Our target was carboxymuconolactone decarboxylase, with this sequence: MPDAIEDTDELPSTAGDLAAEHPDVWEEYADLGKACSEAGPIDGEEKRLVKLALAAGSESEGAVHSHVRRALEEGVDPEALRHVALLAVPTIGFPKAMAVLTWIDDLVDAE

We began with an antibody Fv: VH: QVELVQSGAEVKKPGESLKISCKGSGYTSIFIIMGWVRQAPGKGLEWMGEIYLYFGQTEYSPSFQGQVTISADKSISTAYLQWSSLKASDTAMYYCARNGRSGLVLAYWGQGTLVTVSS VL: DIALTQPASVSGSPGQSITISCTGTSSDGDLDRFVSWYQQHPGKAPKLMIYEVSKRPSGVSNRFSGSKSGNTASLTISGLQAEDEADYYCSSYDVNVARGVFGGGTKLTVL

Co-folded model of the target and the binder:
Amino acid sequence: MPDAIEDTDELPSTAGDLAAEHPDVWEEYADLGKACSEAGPIDGEEKRLVKLALAAGSESEGAVHSHVRRALEEGVDPEALRHVALLAVPTIGFPKAMAVLTWIDDLVDAE
Amino acid sequence: QVELVQSGAEVKKPGESLKISCKGSGYTSIFIIMGWVRQAPGKGLEWMGEIYLYFGQTEYSPSFQGQVTISADKSISTAYLQWSSLKASDTAMYYCARNGRSGLVLAYWGQGTLVTVSS
Amino acid sequence: DIALTQPASVSGSPGQSITISCTGTSSDGDLDRFVSWYQQHPGKAPKLMIYEVSKRPSGVSNRFSGSKSGNTASLTISGLQAEDEADYYCSSYDVNVARGVFGGGTKLTVL
Repeated sequence: MPDAIEDTDELPSTAGDLAAEHPDVWEEYADLGKACSEAGPIDGEEKRLVKLALAAGSESEGAVHSHVRRALEEGVDPEALRHVALLAVPTIGFPKAMAVLTWIDDLVDAE
Repeated sequence: QVELVQSGAEVKKPGESLKISCKGSGYTSIFIIMGWVRQAPGKGLEWMGEIYLYFGQTEYSPSFQGQVTISADKSISTAYLQWSSLKASDTAMYYCARNGRSGLVLAYWGQGTLVTVSS
Repeated sequence: DIALTQPASVSGSPGQSITISCTGTSSDGDLDRFVSWYQQHPGKAPKLMIYEVSKRPSGVSNRFSGSKSGNTASLTISGLQAEDEADYYCSSYDVNVARGVFGGGTKLTVL
């Protein structure tokens, strides 16, 4: 289940609270995510980058960190991850895209 | 090493135009933001606005919108601040500053350009 | 409308710890994660001391620390030294309105 959330420490704060306090409800939410992830032809690195872009568009620091961490573990080129922030500029504007870039670089520059 | 070097001090009269510059060197990125900050004599820092050096996008404080123009020439890593008609109240120190590799913080600062506007 | 309120002055003796507050007074909400602190000695350009609430740039003494609680950010200087006597400005950047702002500044006197 590489696209399913199995560790509450990797969840957005609201989702992490739900998983800890209401595990049955969380299981249904995680199953939906897996079903969506498996329902179509987008796979591999392309799927990781699309999910990162959706997290960026939702302006969720936790979700961006989660997808960047997973992407780095999967060997995705860090410059491709930074490119996602640039791709977001026409959609969310420069200041918000710079915030996304900061969130990406939190993990890319940790070394 | 990132450095910002500003143009020299200016003594002007009311009604004159002025364009001051800030040239950056060192680490480059398509996400460089060059900001301008005003400090009137004996007063605090005022954020005037910024430019995304590579893209040319500008953002202005409402207090300075329409009062100054921020521009850039990315080919020489230079940002500009300009007035079409100076007022005595424009007398101040003007700093440029830029972010680091990324982020929205003014990590590097120029030495300042003193602009004096008097009759 | 975003405004940042700082005390006009603070003082301390060498070796003491002091804290400078920075409170958002605008109805536009709490301080963002893009809160920074600048030190300015007379006749000099400002210097970045703290960024993103609590991060310290390379070359800045660990005597300087930052924190935030609700709509108030704080700069703490421990082990106060004579060279710490300067003006200190907080700053915030609001990505939703694409605008930076500085507080009014705090004069630190070392007695």

Every structure and binding outcome here came from computational prediction, and none was measured. H: and L: mark the antibody's heavy and light chains, each numbered sequentially, and residues without a prefix belong to the target.

The starting design sat against a helical surface. H:I30, H:F31, H:I33 and H:L104 covered a hydrophobic patch formed by L86, M98 and L101, while H:Y52, H:F55 and H:Q57 gathered around F94. From the light chain, L:V95 met P95 and K96, and L:F34 met A99 and T102. Among the polar contacts, H:S102 hydrogen-bonded to D105, and salt bridges joined H:R101 to E79 and D109, L:R33 to E61 and D106, and L:K55 to D106. Each design was built on the best one so far, which I'll call the parent sequence.

## Design 1: H:Y52->A

The first replacement removed a CDR-H2 ring that lay against F94 and M98. The variant's predicted affinity probably stayed level with that of the parent sequence, which was kept. Alanine still reached F94 but lost M98, and H:I33 also met F94, so neighbours may have covered for the missing ring.

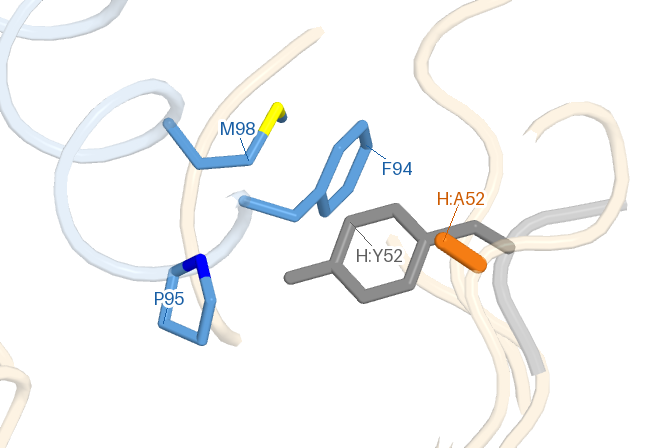
H:Y52->A beside F94, P95 and M98, with the old side chain gray, the new one orange and the target's residues blue. Only one of the repeated predictions is pictured each time, with dashes for its possible hydrogen bonds; the discussion ignores those that don't recur across predictions.

## Design 2: H:Y52->F + H:A107->E

Here the same tyrosine lost only its hydroxyl, and H:A107, which had no lasting target contact, became acidic. The modelled complex was likely no different in strength, and neither replacement was kept. Phenylalanine touched F94 and traded M98 for P95, while the glutamate found no partner. The hydroxyl appeared dispensable.

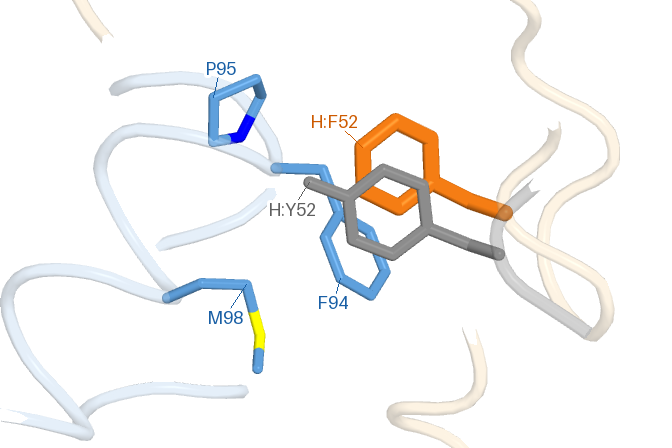
H:Y52->F with target residues F94, P95 and M98.

## Design 3: H:N99->H

In CDR-H3, histidine replaced an asparagine that only grazed M98. The predicted interaction suffered, so the parent sequence stood. Histidine made no stable contact, and CDR-H2 rearranged its contacts, with H:F55 leaving L86 and H:Q57 leaving F94. The larger ring may have disturbed how the loops sat together.

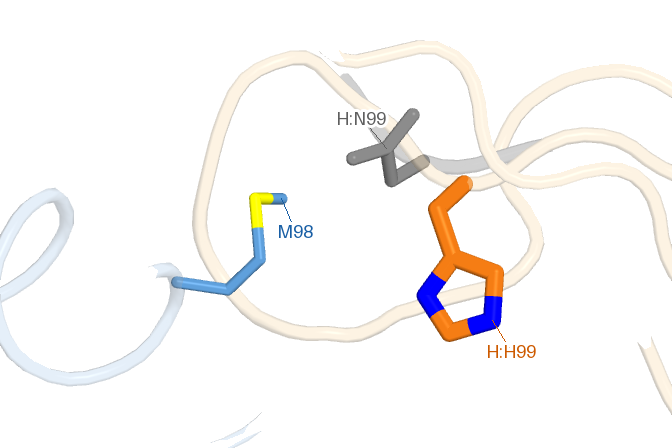
H:N99->H with target residue M98.

## Design 4: H:E59->Y + H:L104->F

Aromatic rings replaced H:E59, which had no steady partner on the target, and H:L104, which rested on M98. Predicted affinity probably rose, and this design became the parent sequence. H:Y59 lay against F94 and P95, and H:F104 spanned P95, M98 and A99. Broader cover of this nonpolar stretch plausibly helped, though this design alone could not apportion the credit.

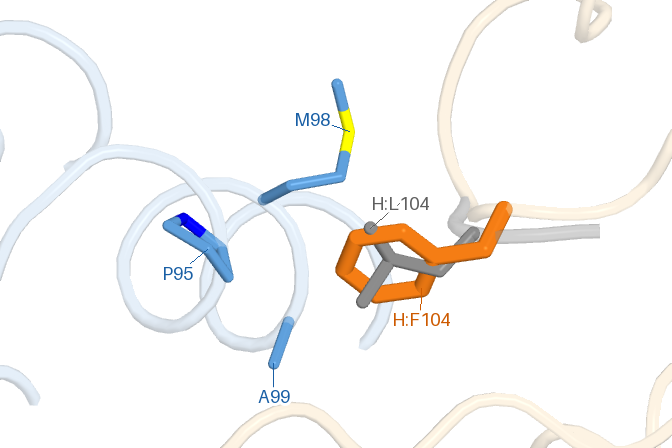
H:L104->F with target residues P95, M98 and A99.

## Design 5: H:F31->W

In CDR-H1, tryptophan replaced a phenylalanine that touched L86, M98 and L101. The modelled complex was likely tighter than with the parent sequence, and the replacement was carried forward. Tryptophan kept those partners and added A85, V89 and A97, while H:R101 gained a salt bridge to D105. The larger indole probably filled this hydrophobic patch more completely.

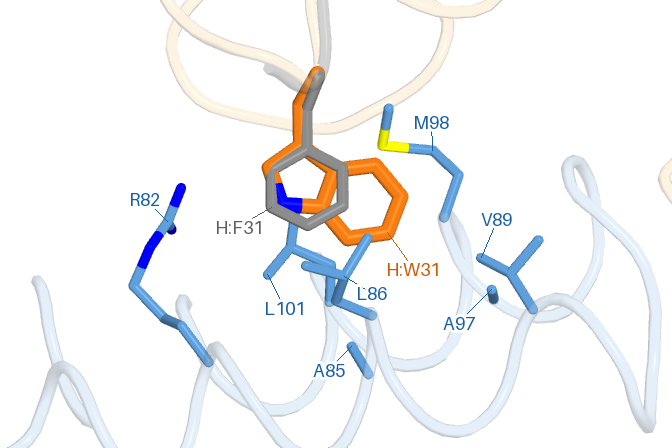
H:F31->W among target residues A85, L86, V89, A97, M98 and L101.

## Design 6: H:Y52->L + H:F104->N

Next, leucine replaced the tyrosine on F94, and asparagine replaced the phenylalanine on P95 and M98. The predicted interaction suffered badly, and both were discarded. H:L52 still touched F94, but H:N104 held only M98, and H:F55 and H:Q57 lost L86 and F94 respectively. Since H:Y52 had tolerated even alanine, I suspected the small polar group at heavy position 104, although the pair was not separated.

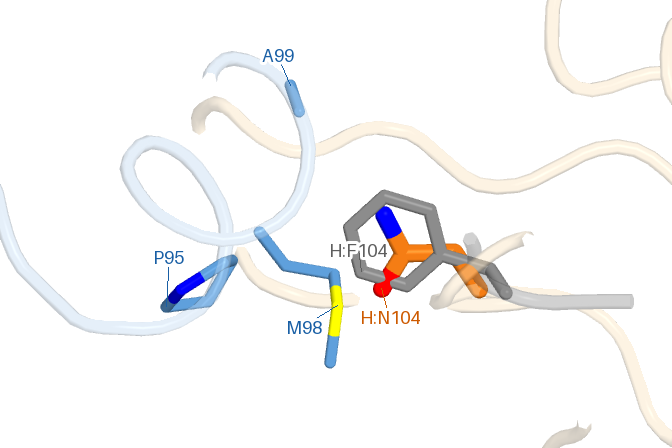
H:F104->N with target residues P95, M98 and A99.

## Design 7: H:N99->Y + L:V95->I

This design enlarged both the asparagine brushing M98 and the CDR-L3 valine lying on P95, K96 and A99. Its computed affinity probably sank below that of the parent sequence, which stayed in place. Tyrosine made no lasting contact, isoleucine lost K96, and H:S102 let go of L101 and D105. Crowding within CDR-H3 was one possible cause, but either replacement could have contributed.

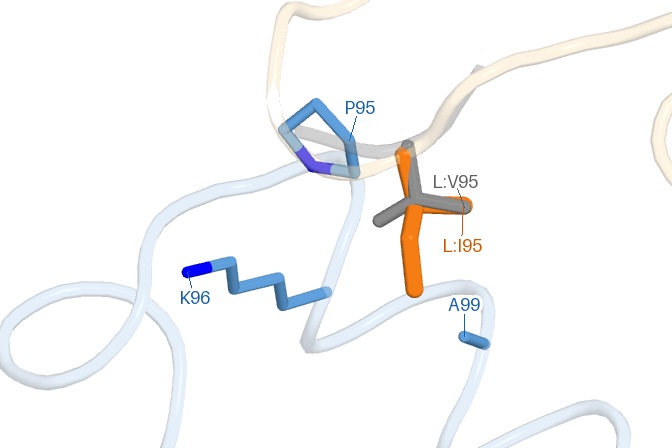
L:V95->I with target residues P95, K96 and A99.

## Design 8: H:V105->A + L:F34->Y

One replacement trimmed H:V105, which made no regular target contact, and the other added a hydroxyl to the ring on A99 and T102. The predicted complex was likely tighter, and both entered the parent sequence. L:Y34 kept its packing and hydrogen-bonded to T102 and W103, although the H:G103 backbone lost its bond to T102. The new bonds offered a natural explanation, but H:A105, still without a partner, might have helped indirectly.

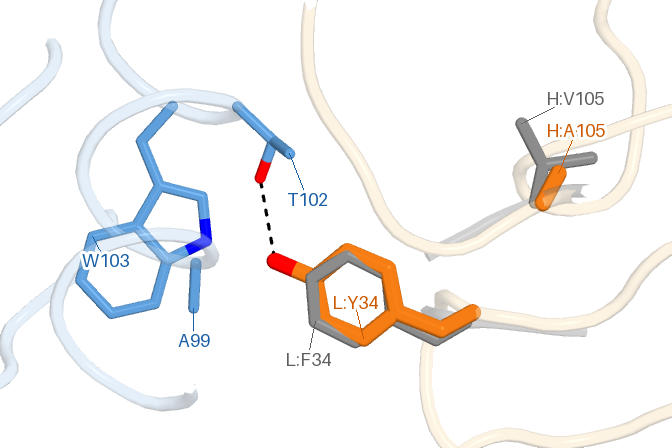
L:F34->Y + H:V105->A with target residues A99, T102 and W103.

## Design 9: H:Y59->M + H:S102->H

Methionine replaced the tyrosine on F94 and P95, and histidine replaced the serine that touched L101 and bonded to D105. The modelled interaction was essentially unaffected, so neither was adopted. Methionine fell out of contact, while histidine kept the serine's partners and reached R82. H:W31 and H:I33 picked up F94, and H:Y52 picked up P95, perhaps making up for the lost ring.

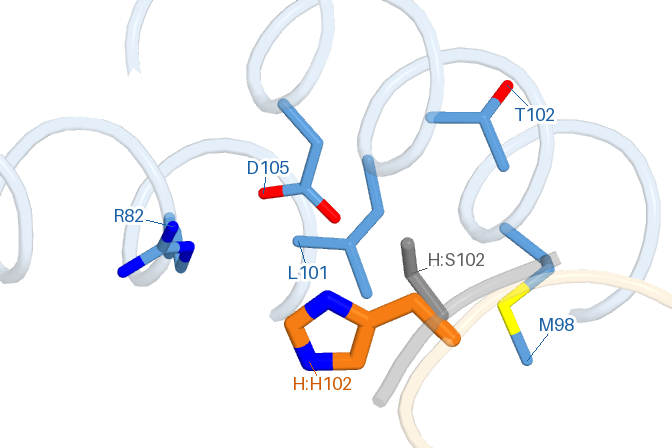
H:S102->H with target residues R82, M98, L101, T102 and D105.

## Design 10: L:K55->E

This replacement reversed the charge of the CDR-L2 lysine paired with D106. Predicted affinity probably stayed level, and the parent sequence kept its lysine. The salt bridge disappeared, and glutamate made no stable contact. That bridge was apparently worth little, as often happens when water competes for charged groups.

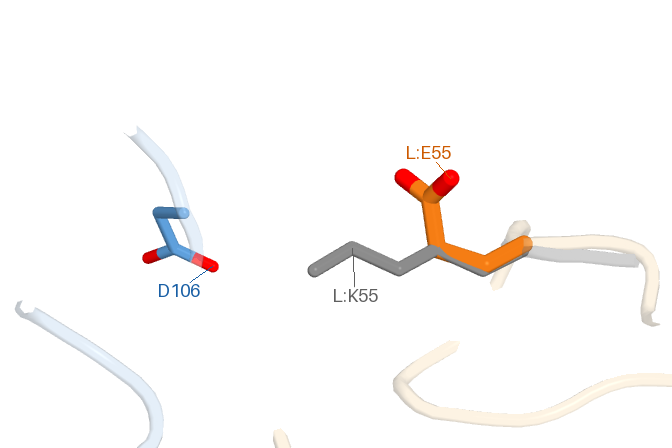
L:K55->E with target residue D106.

## Design 11: H:Y59->H + H:F104->E

Histidine took the place of the tyrosine on F94 and P95, and glutamate that of the phenylalanine on P95 and M98. The computed complex was likely looser than with the parent sequence, and the design was dropped. H:H59 retained only P95, and H:E104 only M98. Putting a charge against nonpolar surface was probably costly, though the lost F94 contact might also have mattered.

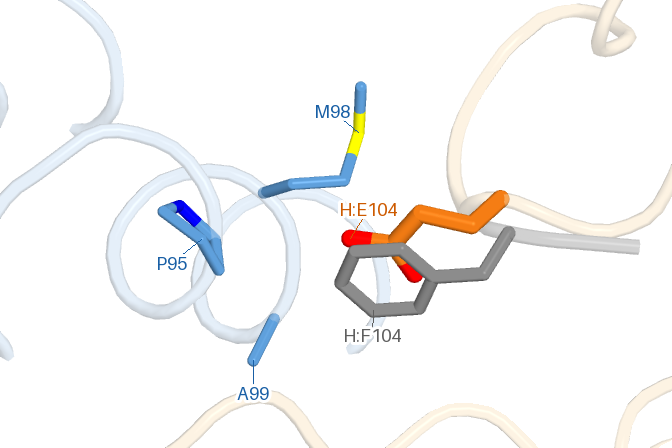
H:F104->E with target residues P95, M98 and A99.

## Design 12: H:Y59->E + H:S102->G

The tyrosine on F94 and P95 returned to glutamate, and the serine contacting L101 and D105 lost its side chain. The interaction was predicted to be about the same, leaving the parent sequence unchanged. Glutamate found no partner, and glycine merely skimmed M98 and L101, with no bond to D105. As in design 9, neighbours took up F94 and P95, which suggested that neither replaced side chain was essential.

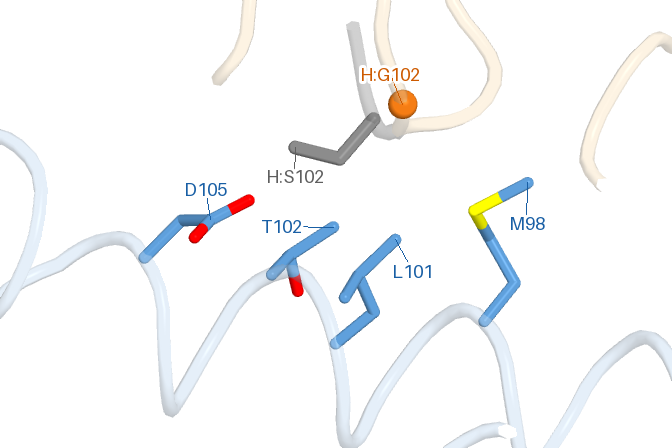
H:S102->G with target residues M98, L101, T102 and D105.

## Design 13: H:N99->L

Leucine now replaced the asparagine at the edge of M98. The variant's predicted affinity probably fell below that of the parent sequence, so asparagine stayed. Leucine made no steady contact, and H:S102 again lost L101 and D105. Histidine, tyrosine and leucine all brought more bulk and lacked the amide, so asparagine may have supported the shape of CDR-H3.

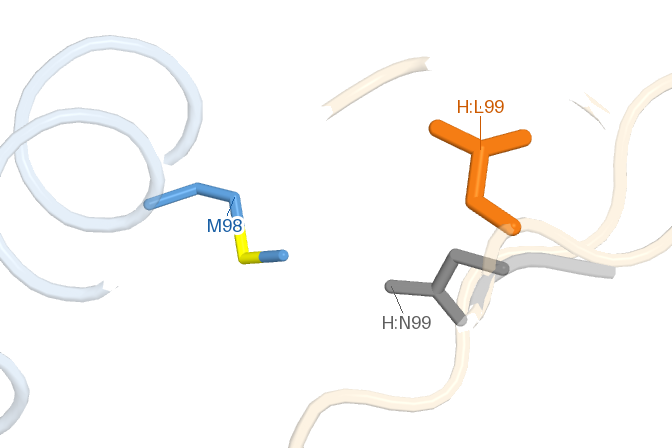
H:N99->L with target residue M98.

## Design 14: H:F55->V + H:F104->L

Aliphatic side chains replaced two rings, one on L86 and F94, the other on P95 and M98. The modelled complex was likely looser, and the parent sequence kept both rings. H:V55 lost L86 and H:L104 lost P95. Hydrophobic character without enough reach seemed insufficient, though the cost could have come from either position.

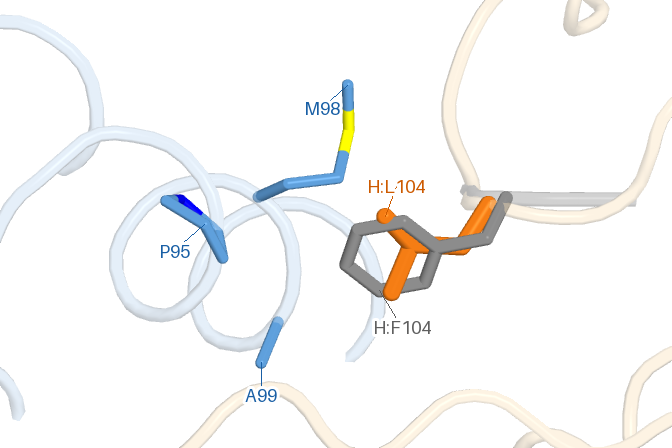
H:F104->L with target residues P95, M98 and A99.

## Design 15: H:I30->D + L:V95->N

Polar residues replaced the isoleucine on L86 and the valine on P95, K96 and A99. The predicted interaction suffered, and neither was retained. Aspartate still touched L86, and asparagine kept P95 and A99 but lost K96. So small a change in contacts explained little, and the cost may have come from stripping water off polar groups at nonpolar sites.

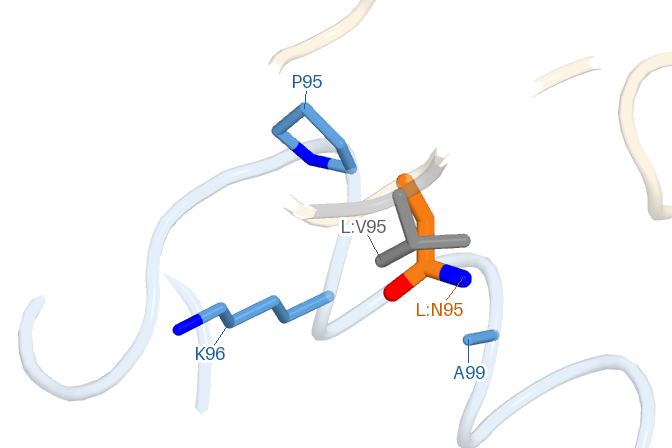
L:V95->N with target residues P95, K96 and A99.

## What the predictions favored

The best overall was design 8, carrying H:F31->W + H:E59->Y + H:L104->F + H:V105->A + L:F34->Y. It was predicted to bind far better than the start, and its interface was modelled with confidence.

Its sequence was: VH: QVELVQSGAEVKKPGESLKISCKGSGYTSIWIIMGWVRQAPGKGLEWMGEIYLYFGQTYYSPSFQGQVTISADKSISTAYLQWSSLKASDTAMYYCARNGRSGFALAYWGQGTLVTVSS VL: DIALTQPASVSGSPGQSITISCTGTSSDGDLDRYVSWYQQHPGKAPKLMIYEVSKRPSGVSNRFSGSKSGNTASLTISGLQAEDEADYYCSSYDVNVARGVFGGGTKLTVL

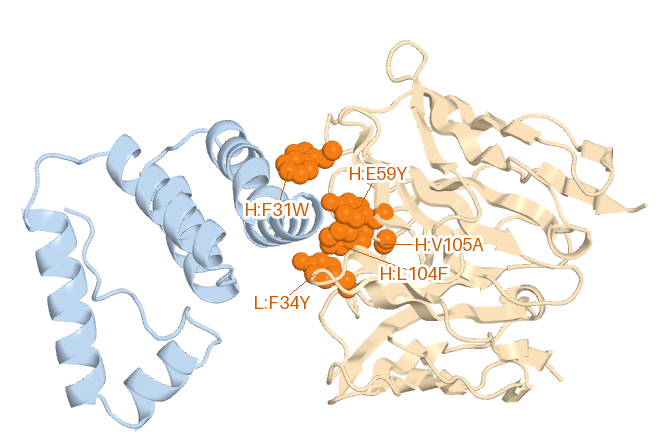
The whole final complex, with the target pale blue, the binder pale orange and the side chains that differ from the start as orange spheres.

So what did this target want? Above all, the predictions favored large aromatic side chains on its hydrophobic helical surface. The clearest case was H:W31, tested alone, in the patch around L86, M98 and L101. They also favored H:F104 across P95 and M98, and L:Y34, which combined packing with hydrogen bonds to T102 and W103, although both were judged only in paired replacements.

Around that core, the predictions favored keeping the compact H:N99 and, less certainly, the ring of H:F55 and the nonpolar H:I30 and L:V95. There appeared to be more freedom at H:Y52, H:Y59, H:S102 and L:K55. What they discouraged was extra bulk at heavy position 99, smaller side chains at heavy position 104, and polar or charged groups in place of nonpolar ones against L86, P95 and M98.